The starting design is a nanobody of 115 residues set against a PAAR domain-containing protein from Pseudomonas.

Target sequence: MEINTTLTERYTNEESAEFLSAQPPIAIYRLATQGSQTRNGGVIQQATTKMEITLSGGQIVRVAQVGDEVQYPDGSTAQIVTGSGQETGDMALVGSRLSNGDEIIDTPQGTVYFVHYEGIPMAEDFLPPVEG

Starting nanobody: QVQLVESGGGLVQAGGSLRLSCAASGFYVRLHPMAWYRQAPGKEREWVAAISPYTGTTKYADSVKGRFTISRDNAKNTVYLQMNSLKPEDTAVYYCYVRRIEPYWGQGTQVTVSA

Folding the sequences together gives this model.
């Protein structure tokens, strides 16, 4: 069995941007907004960024960020503590953790998101681990 | 409702310049890889330039290196292609492209470079 070095060189000489690959994404992280829900029944009532998303029914919601509060039916609150990282405005995401150990698990919008592409590392402070 | 709208194409003499714009809606350009492709009549669509998400690292096809510059204005949610030292071989329809989960293409804008 023989590997053709000329063929290998032809493939390595073809220029392309790896991040344009058709490979499936490693992960998708939808942006959390007003109305996003947590595992333990919390809801984001107010979101403090200036970024807005128009939902399919025409309602406008704001994107949430680290530091925004989640409200629970019993009147208690928790703060969002992890997000997309400082360079991107520390946006709250599905997967963001809260100060009480809860996690954002759903959001009312599905069109604006971060993607972890093969070959493109996320920021060091993207959804950092939280001590268990 | 992802939308990509290219503009800035036209007729230009060899050696001239054009700037293409791609105004995006339905997503934020800084979060996804963006690119320009081109297609001349009877040829396959070919990659021209790309800009990475987040950091904005740029890459170019060998045929355009040193002549074309891709850039991004996050506040205007727009990607640009500055084309300098244009050649008749650059004549093509230029397409804006985003890879989110699936690829999305703009409608294209014609660039014609006369000798």
């Amino acid at each position: 069995m023989e590997i053709n070095t000329t063929l290998t060189e032809r493939y390595t000489n073809e220029e392309s941007a790896e991040f344009l690959s058709a490979q499936p994404p490693i992960a998708i992280y939808r942006l959390a907004t007003q109305g996003s829900q947590t595992r333990n029944g919390g809801v984001i009532q107010q979101a403090t960024t200036k970024m807005e998303i128009t939902l399919s029914g025409g309602q406008i919601v704001r994107v949430a960020q680290v530091g925004d509060e989640v409200q629970y039916p019993d009147g208690s609150t928790a703060q969002i503590v992890t997000g997309s990282g400082q360079e991107t405005g520390d946006m709250a995401l599905v997967g963001s953790r809260l100060s009480n150990g809860d996690e954002i698990i759903d959001t009312p919008q599905g069109t604006v998101y971060f993607v972890h592409y093969e070959g493109i590392p996320m920021a060091e402070d993207f959804l950092p681990p939280v001590e268990g | 409702q992802v939308q990509l709208v290219e503009s800035g194409g036209g007729l230009v003499q060899a050696g001239g310049s054009l700037r293409l714009s791609c105004a995006a809606s339905g997503f934020y350009v800084r979060l996804h890889p963006m690119a320009w492709y081109r297609q001349a009549p009877g040829k396959e669509r070919e990659w021209v330039a790309a800009i990475s998400p987040y950091t904005g690292t740029t890459k170019y096809a060998d045929s355009v290196k040193g002549r074309f510059t891709i850039s991004r204005d996050n506040a205007k949610n727009t990607v640009y292609l500055q084309m300098n030292s244009l050649k008749p071989e650059d004549t093509a329809v230029y397409y804006c492209y985003v890879r989110r989960i699936e690829p999305y293409w703009g409608q294209g804008t014609q660039v014609t470079v006369s000798a």

Residues are numbered sequentially along each chain, not by an antibody scheme. The nanobody's CDR1 lies along the target strand that carries Tyr113 and Phe114, with CDR2 and CDR3 also touching that stretch. Framework Trp47 and nearby side chains cover the target's helical Phe19 and Leu20. Every structure and every effect on binding described here is computed, not measured. Each candidate is made from, and compared with, the best design so far, called the reference.

According to the prediction, the Ile101Val variant binds no differently from the reference. The shorter CDR3 side chain still rests on target Ile28 and Tyr113 and adds Pro25, so either branched hydrocarbon seems to serve. Ile101 stays.

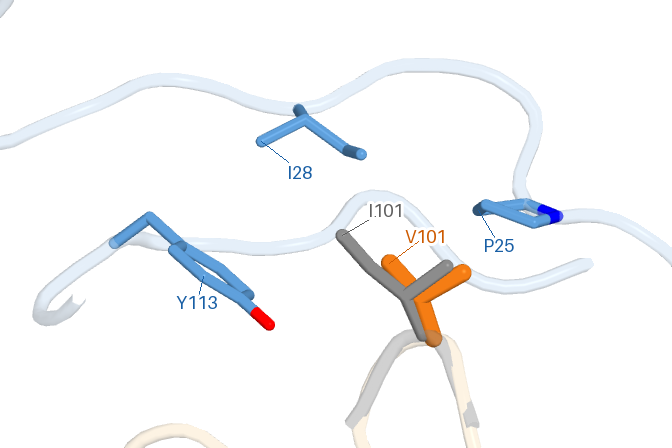
Ile101Val beside target Pro25, Ile28 and Tyr113, with the old side chain gray, the new one orange and target residues blue. Dashes in these pictures mark polar contacts in a single prediction; the description keeps to bonds found in a majority of the models.

In silico, Lys59Ile, in CDR2, should lower affinity. The lysine lies against target Ala17, whereas isoleucine meets Thr8, and the binder's Ala35 and Ala50 lose their hold on the helix. A stiff, branched side chain may fit this edge less well than a flexible one. Lys59 is retained.

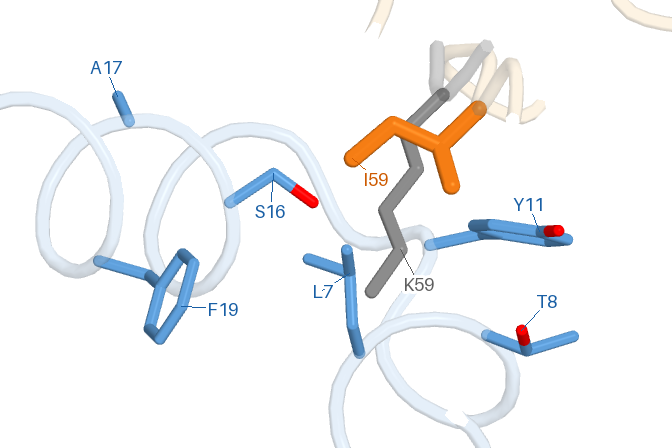
Lys59Ile with target Thr8, Ala17 and Phe19.

Per the model, Pro33Tyr probably impairs recognition of the target. The CDR1 proline sits against target Phe19 and Tyr117, while tyrosine only grazes Ala22 and Tyr117. The pose moves, and binder His32 loses its hydrogen bond to Tyr117. The phenol apparently finds no snug seat, and the mutation is dropped.

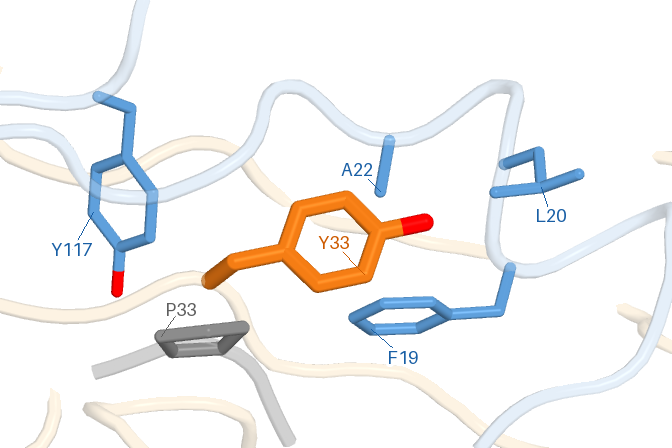
Pro33Tyr among target Phe19, Leu20, Ala22 and Tyr117.

Predicted binding after Gly26Ala/Tyr28Phe/Pro33Phe/Ser52Ile is stronger. In CDR1, Phe28 keeps the tyrosine's contacts with target Met51 and Val112 and adds Leu31 and Val63, a nonpolar patch that plausibly suits a ring without a hydroxyl. Ala26, like the glycine, only brushes the target. As the binder shifts, Phe33 lies on target Ala17 and Ser21, and Ile52 in CDR2 gives up the serine's contact with Phe19. No single mutation can be credited, and all four enter the new reference.

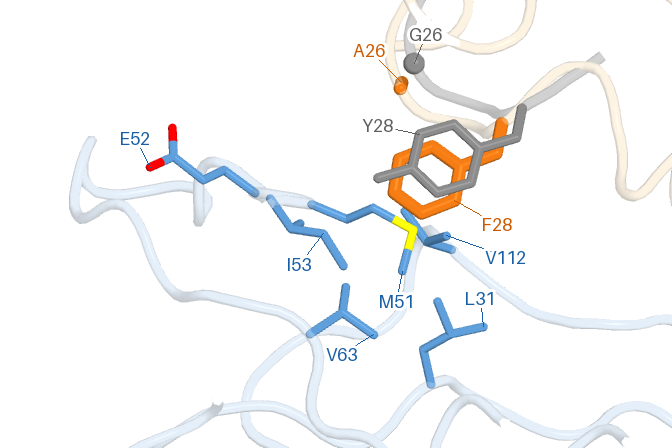
Tyr28Phe and Gly26Ala near target Leu31, Met51, Val63 and Val112.

Ile52Glu is predicted to improve binding greatly. Its own contacts do not explain this: isoleucine skims target Leu20, and glutamate merely skims Phe19 and Ile120. The pose changes again, however. Binder Phe33 moves from target Ala17 and Ser21 to Gln23, Phe28 gains Met91, and His32 recovers its hydrogen bond to Tyr117. The benefit may come from this reseating of CDR1. Glu52 is carried forward.

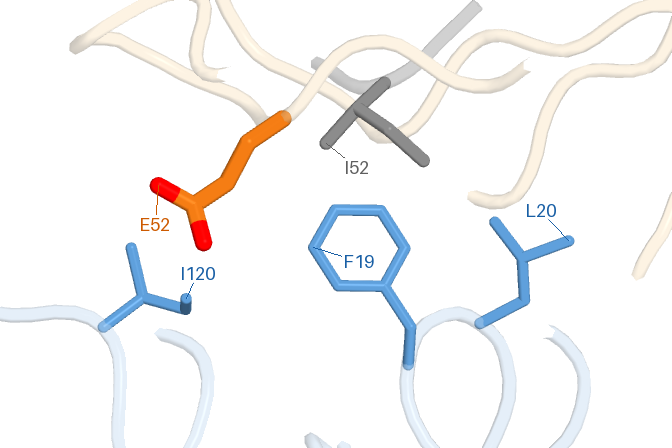
Ile52Glu with target Phe19, Leu20 and Ile120.

According to the prediction, the Leu31Phe variant binds about as well as the reference. The CDR1 ring keeps the leucine's contact with target Phe114 and reaches Met91, but binder Phe28 and Arg30 lose target Leu31 and Thr88, respectively. Gains and losses may cancel, and the leucine stays for this round.

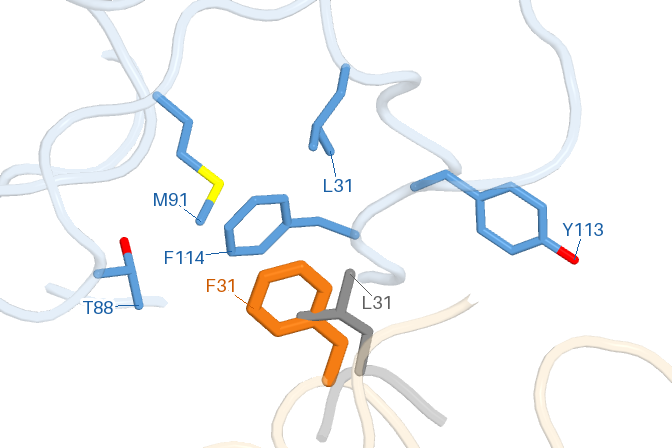
Leu31Phe near target Thr88, Met91 and Phe114.

In silico, Arg100Trp should lower affinity sharply. This CDR3 arginine hydrogen-bonds to the backbone of target Thr111, and both bonds to and lies against Tyr113. Tryptophan offers a broad surface but lacks arginine's reach and array of hydrogen-bond donors, which may be what the site needs. The model cannot place the variant reliably, so Arg100 is kept.

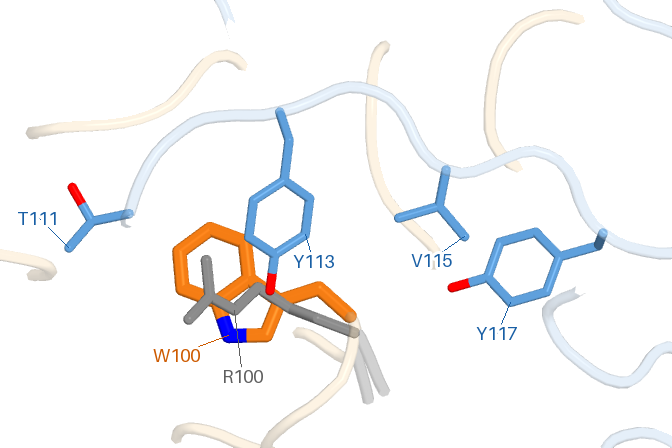
Arg100Trp with target Thr111, Tyr113 and Tyr117.

Per the model, Phe33Tyr/Tyr54His/Arg99Phe/Arg100Ser probably impairs recognition severely. In the reference, Phe33 nestles among target Phe19, Leu20, Gln23, Tyr117 and Ile120. Tyr54 in CDR2 covers Phe114 and Met122 and bonds to the Val115 backbone, while Arg99 in CDR3 bonds to the backbone of Leu20 and Gln23. All these residues are replaced along with Arg100, and no trustworthy pose emerges. The loss cannot be assigned to any one mutation, and none is kept.

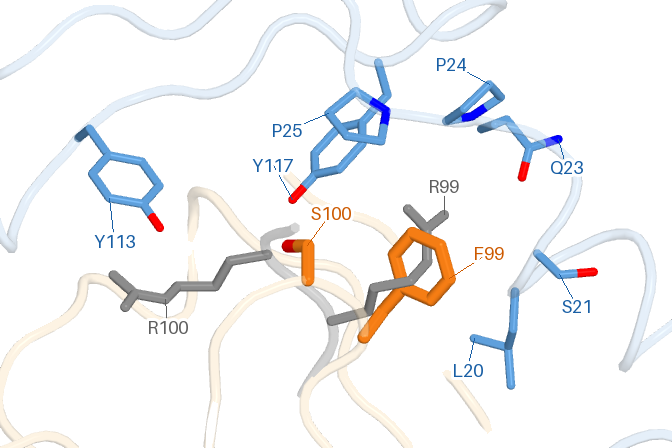
Arg99Phe and Arg100Ser, with the variant laid onto the reference pose, near target Leu20, Gln23, Tyr113 and Tyr117.

Phe33Ser is expected to weaken binding greatly. Where the ring bridges the target's helix and Tyr117, serine makes only glancing contact with Phe19, and the binder slips into a different pose. A small polar group presumably leaves this largely hydrophobic hollow unfilled. The reference stands.

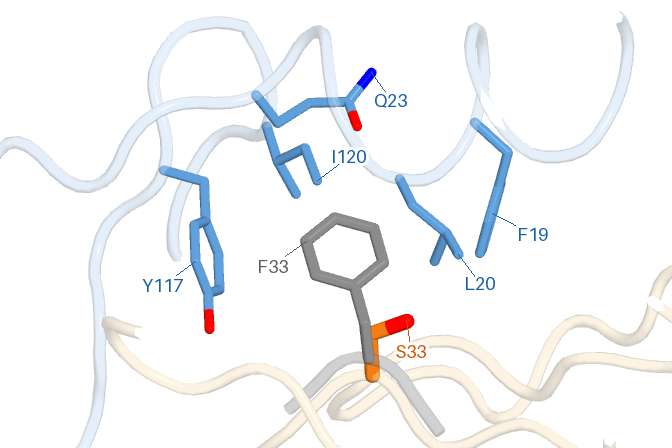
Phe33Ser among target Phe19, Leu20, Gln23, Tyr117 and Ile120.

Computed binding after Phe28Asp is weaker. Phenylalanine touches target Leu31, Met51, Met91 and Val112, whereas aspartate holds no lasting contact. These side chains offer a carboxylate nothing in return for shedding its water, which likely explains the loss. Phe28 stays.

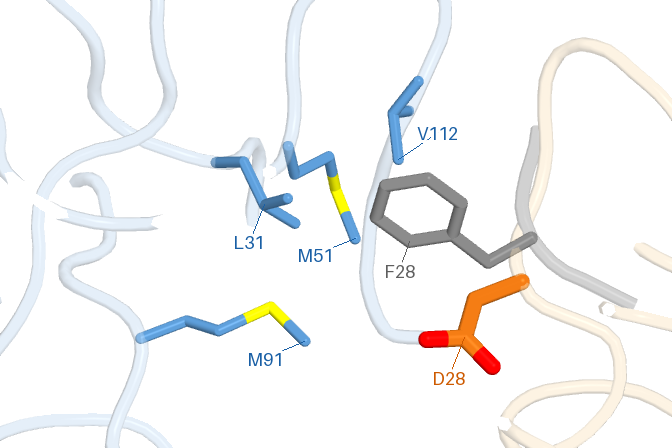
Phe28Asp facing target Leu31, Met51, Met91 and Val112.

Thr57Ser probably makes no difference to modelled binding. Neither side chain at this CDR2 position engages the target steadily, so removing a methyl group would be expected to matter little. The threonine remains.

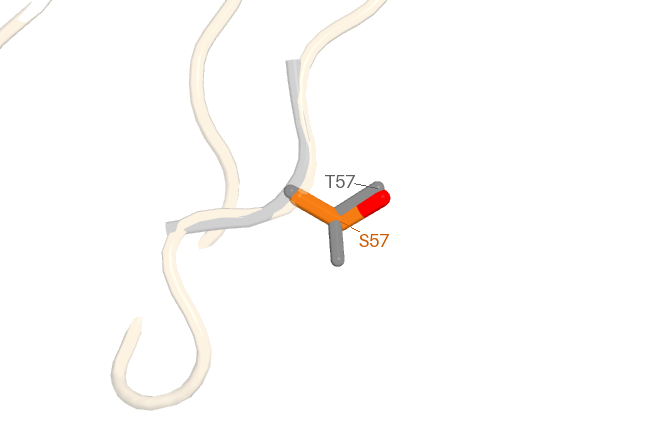
Thr57Ser, with no target residue close enough to be drawn.

According to the prediction, the Leu31Ala variant binds better than the reference. Alanine still touches target Phe114, and its neighbours gain: binder Phe28 now reaches Phe114, while His32 and Tyr54 both rest on Val115. Since leucine and phenylalanine fare alike here, a much smaller side chain may be what lets the loops settle against the strand. This candidate becomes the reference.

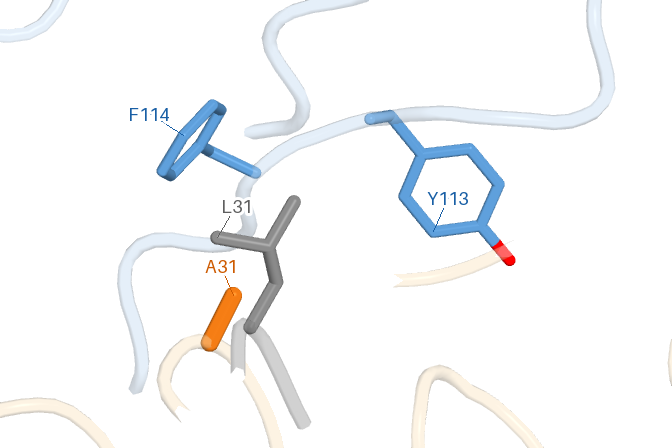
Leu31Ala beside target Tyr113 and Phe114.

In silico, Phe28Pro should reduce affinity drastically. Proline keeps only target Phe114, abandoning Leu31, Met51, Met91 and Val112, and binder Arg100 loses its hydrogen bond to Tyr113. A few contacts gained elsewhere do not compensate. Like aspartate, proline seems unable to span the patch, and it may also constrain the CDR1 backbone unfavorably. It is not adopted.

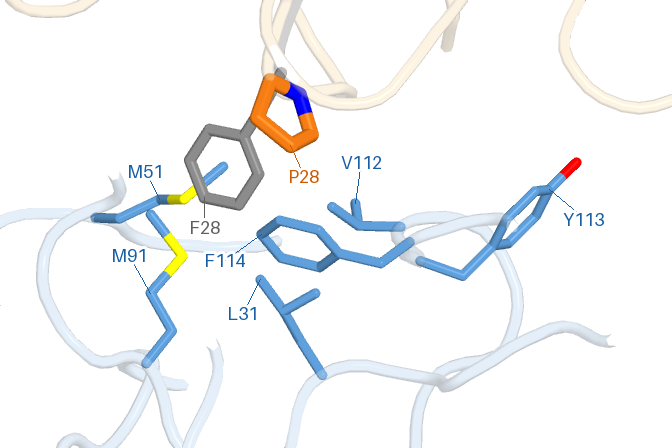
Phe28Pro with target Leu31, Met51, Met91, Val112 and Phe114.

Per the model, Thr55Asp probably impairs recognition. The CDR2 threonine leans on target Pro121; aspartate loses that contact, and neighbouring Tyr54 no longer packs against target Phe114 or Val115. A charge lacking threonine's methyl group may suit this nonpolar rim poorly. Thr55 is kept.

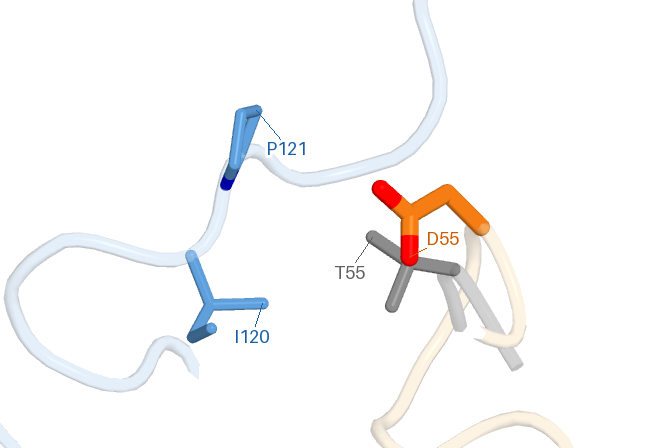
Thr55Asp next to target Ile120 and Pro121.

Predicted binding after Ala31Leu/Phe33Pro/Glu52Ser/Thr55Ser is much weaker. The first three mutations restore starting residues, and the pose shifts. Leucine still meets target Phe114, but binder Phe28 no longer does. Pro33 retains only target Tyr117, Ser52 touches Phe19, and Ser55 loses Pro121. A salt bridge from binder Arg30 to target Glu87 also disappears. The result agrees with the earlier candidates without isolating a cause, and the set is discarded.

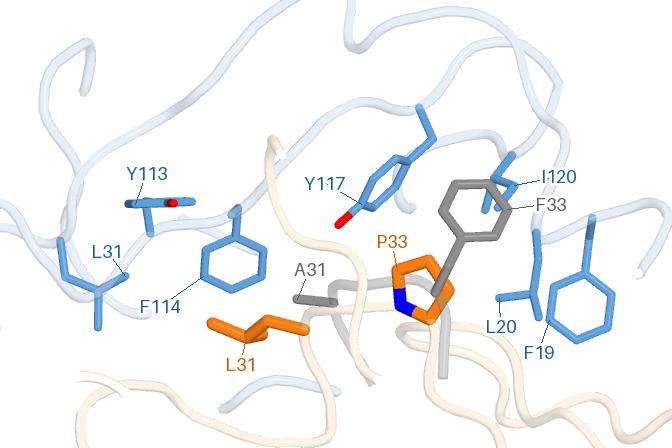
Phe33Pro and Ala31Leu near target Phe19, Leu20, Phe114, Tyr117 and Ile120.

Phe33Leu is predicted to impair binding. Leucine contacts target Phe19 and Tyr117, with a backbone hydrogen bond to the latter, but misses Leu20, Gln23 and Ile120. Binder His32 also loses its bond to Tyr117. The penalty is milder than with serine, suggesting that nonpolar bulk helps but that the flat ring fits better. Phe33 remains.

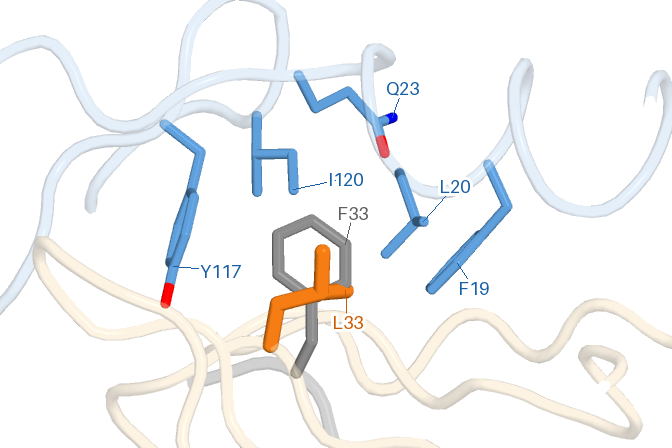
Phe33Leu among target Phe19, Leu20, Gln23, Tyr117 and Ile120.

The best design overall is therefore the Leu31Ala candidate, which differs from the start by Gly26Ala/Tyr28Phe/Leu31Ala/Pro33Phe/Ser52Glu. It is predicted to bind far better than the starting nanobody, with a confidently modelled interface.

Final nanobody: QVQLVESGGGLVQAGGSLRLSCAASAFFVRAHFMAWYRQAPGKEREWVAAIEPYTGTTKYADSVKGRFTISRDNAKNTVYLQMNSLKPEDTAVYYCYVRRIEPYWGQGTQVTVSA

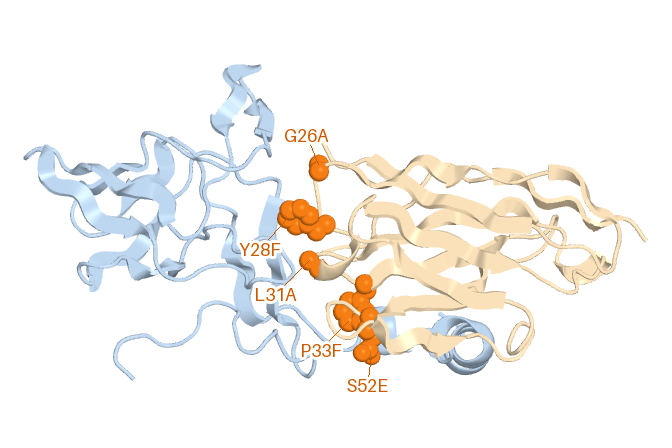
The whole final complex, with the target pale blue, the binder pale orange and side chains that differ from the start as orange spheres.

For this target, the predictions favor two phenylalanines in CDR1. Binder Phe28 covers the nonpolar patch of target Leu31, Met51, Met91, Val112 and Phe114, and Phe33 fits among Leu20, Gln23, Tyr117 and Ile120. Between them, position 31 does best with a small alanine. Glutamate is strongly preferred to isoleucine at 52, possibly through its effect on the pose.

Around these, the favored design keeps Arg100, His32, Tyr54 and Arg99 hydrogen-bonded to the target, often to its backbone, although only Arg100 is tested alone. Thr55 and Lys59 are worth retaining, while positions 57 and 101 tolerate the conservative changes tried. The predictions argue against aspartate or proline at 28, serine, leucine or tyrosine at 33, aspartate at 55, isoleucine at 59 and tryptophan at 100.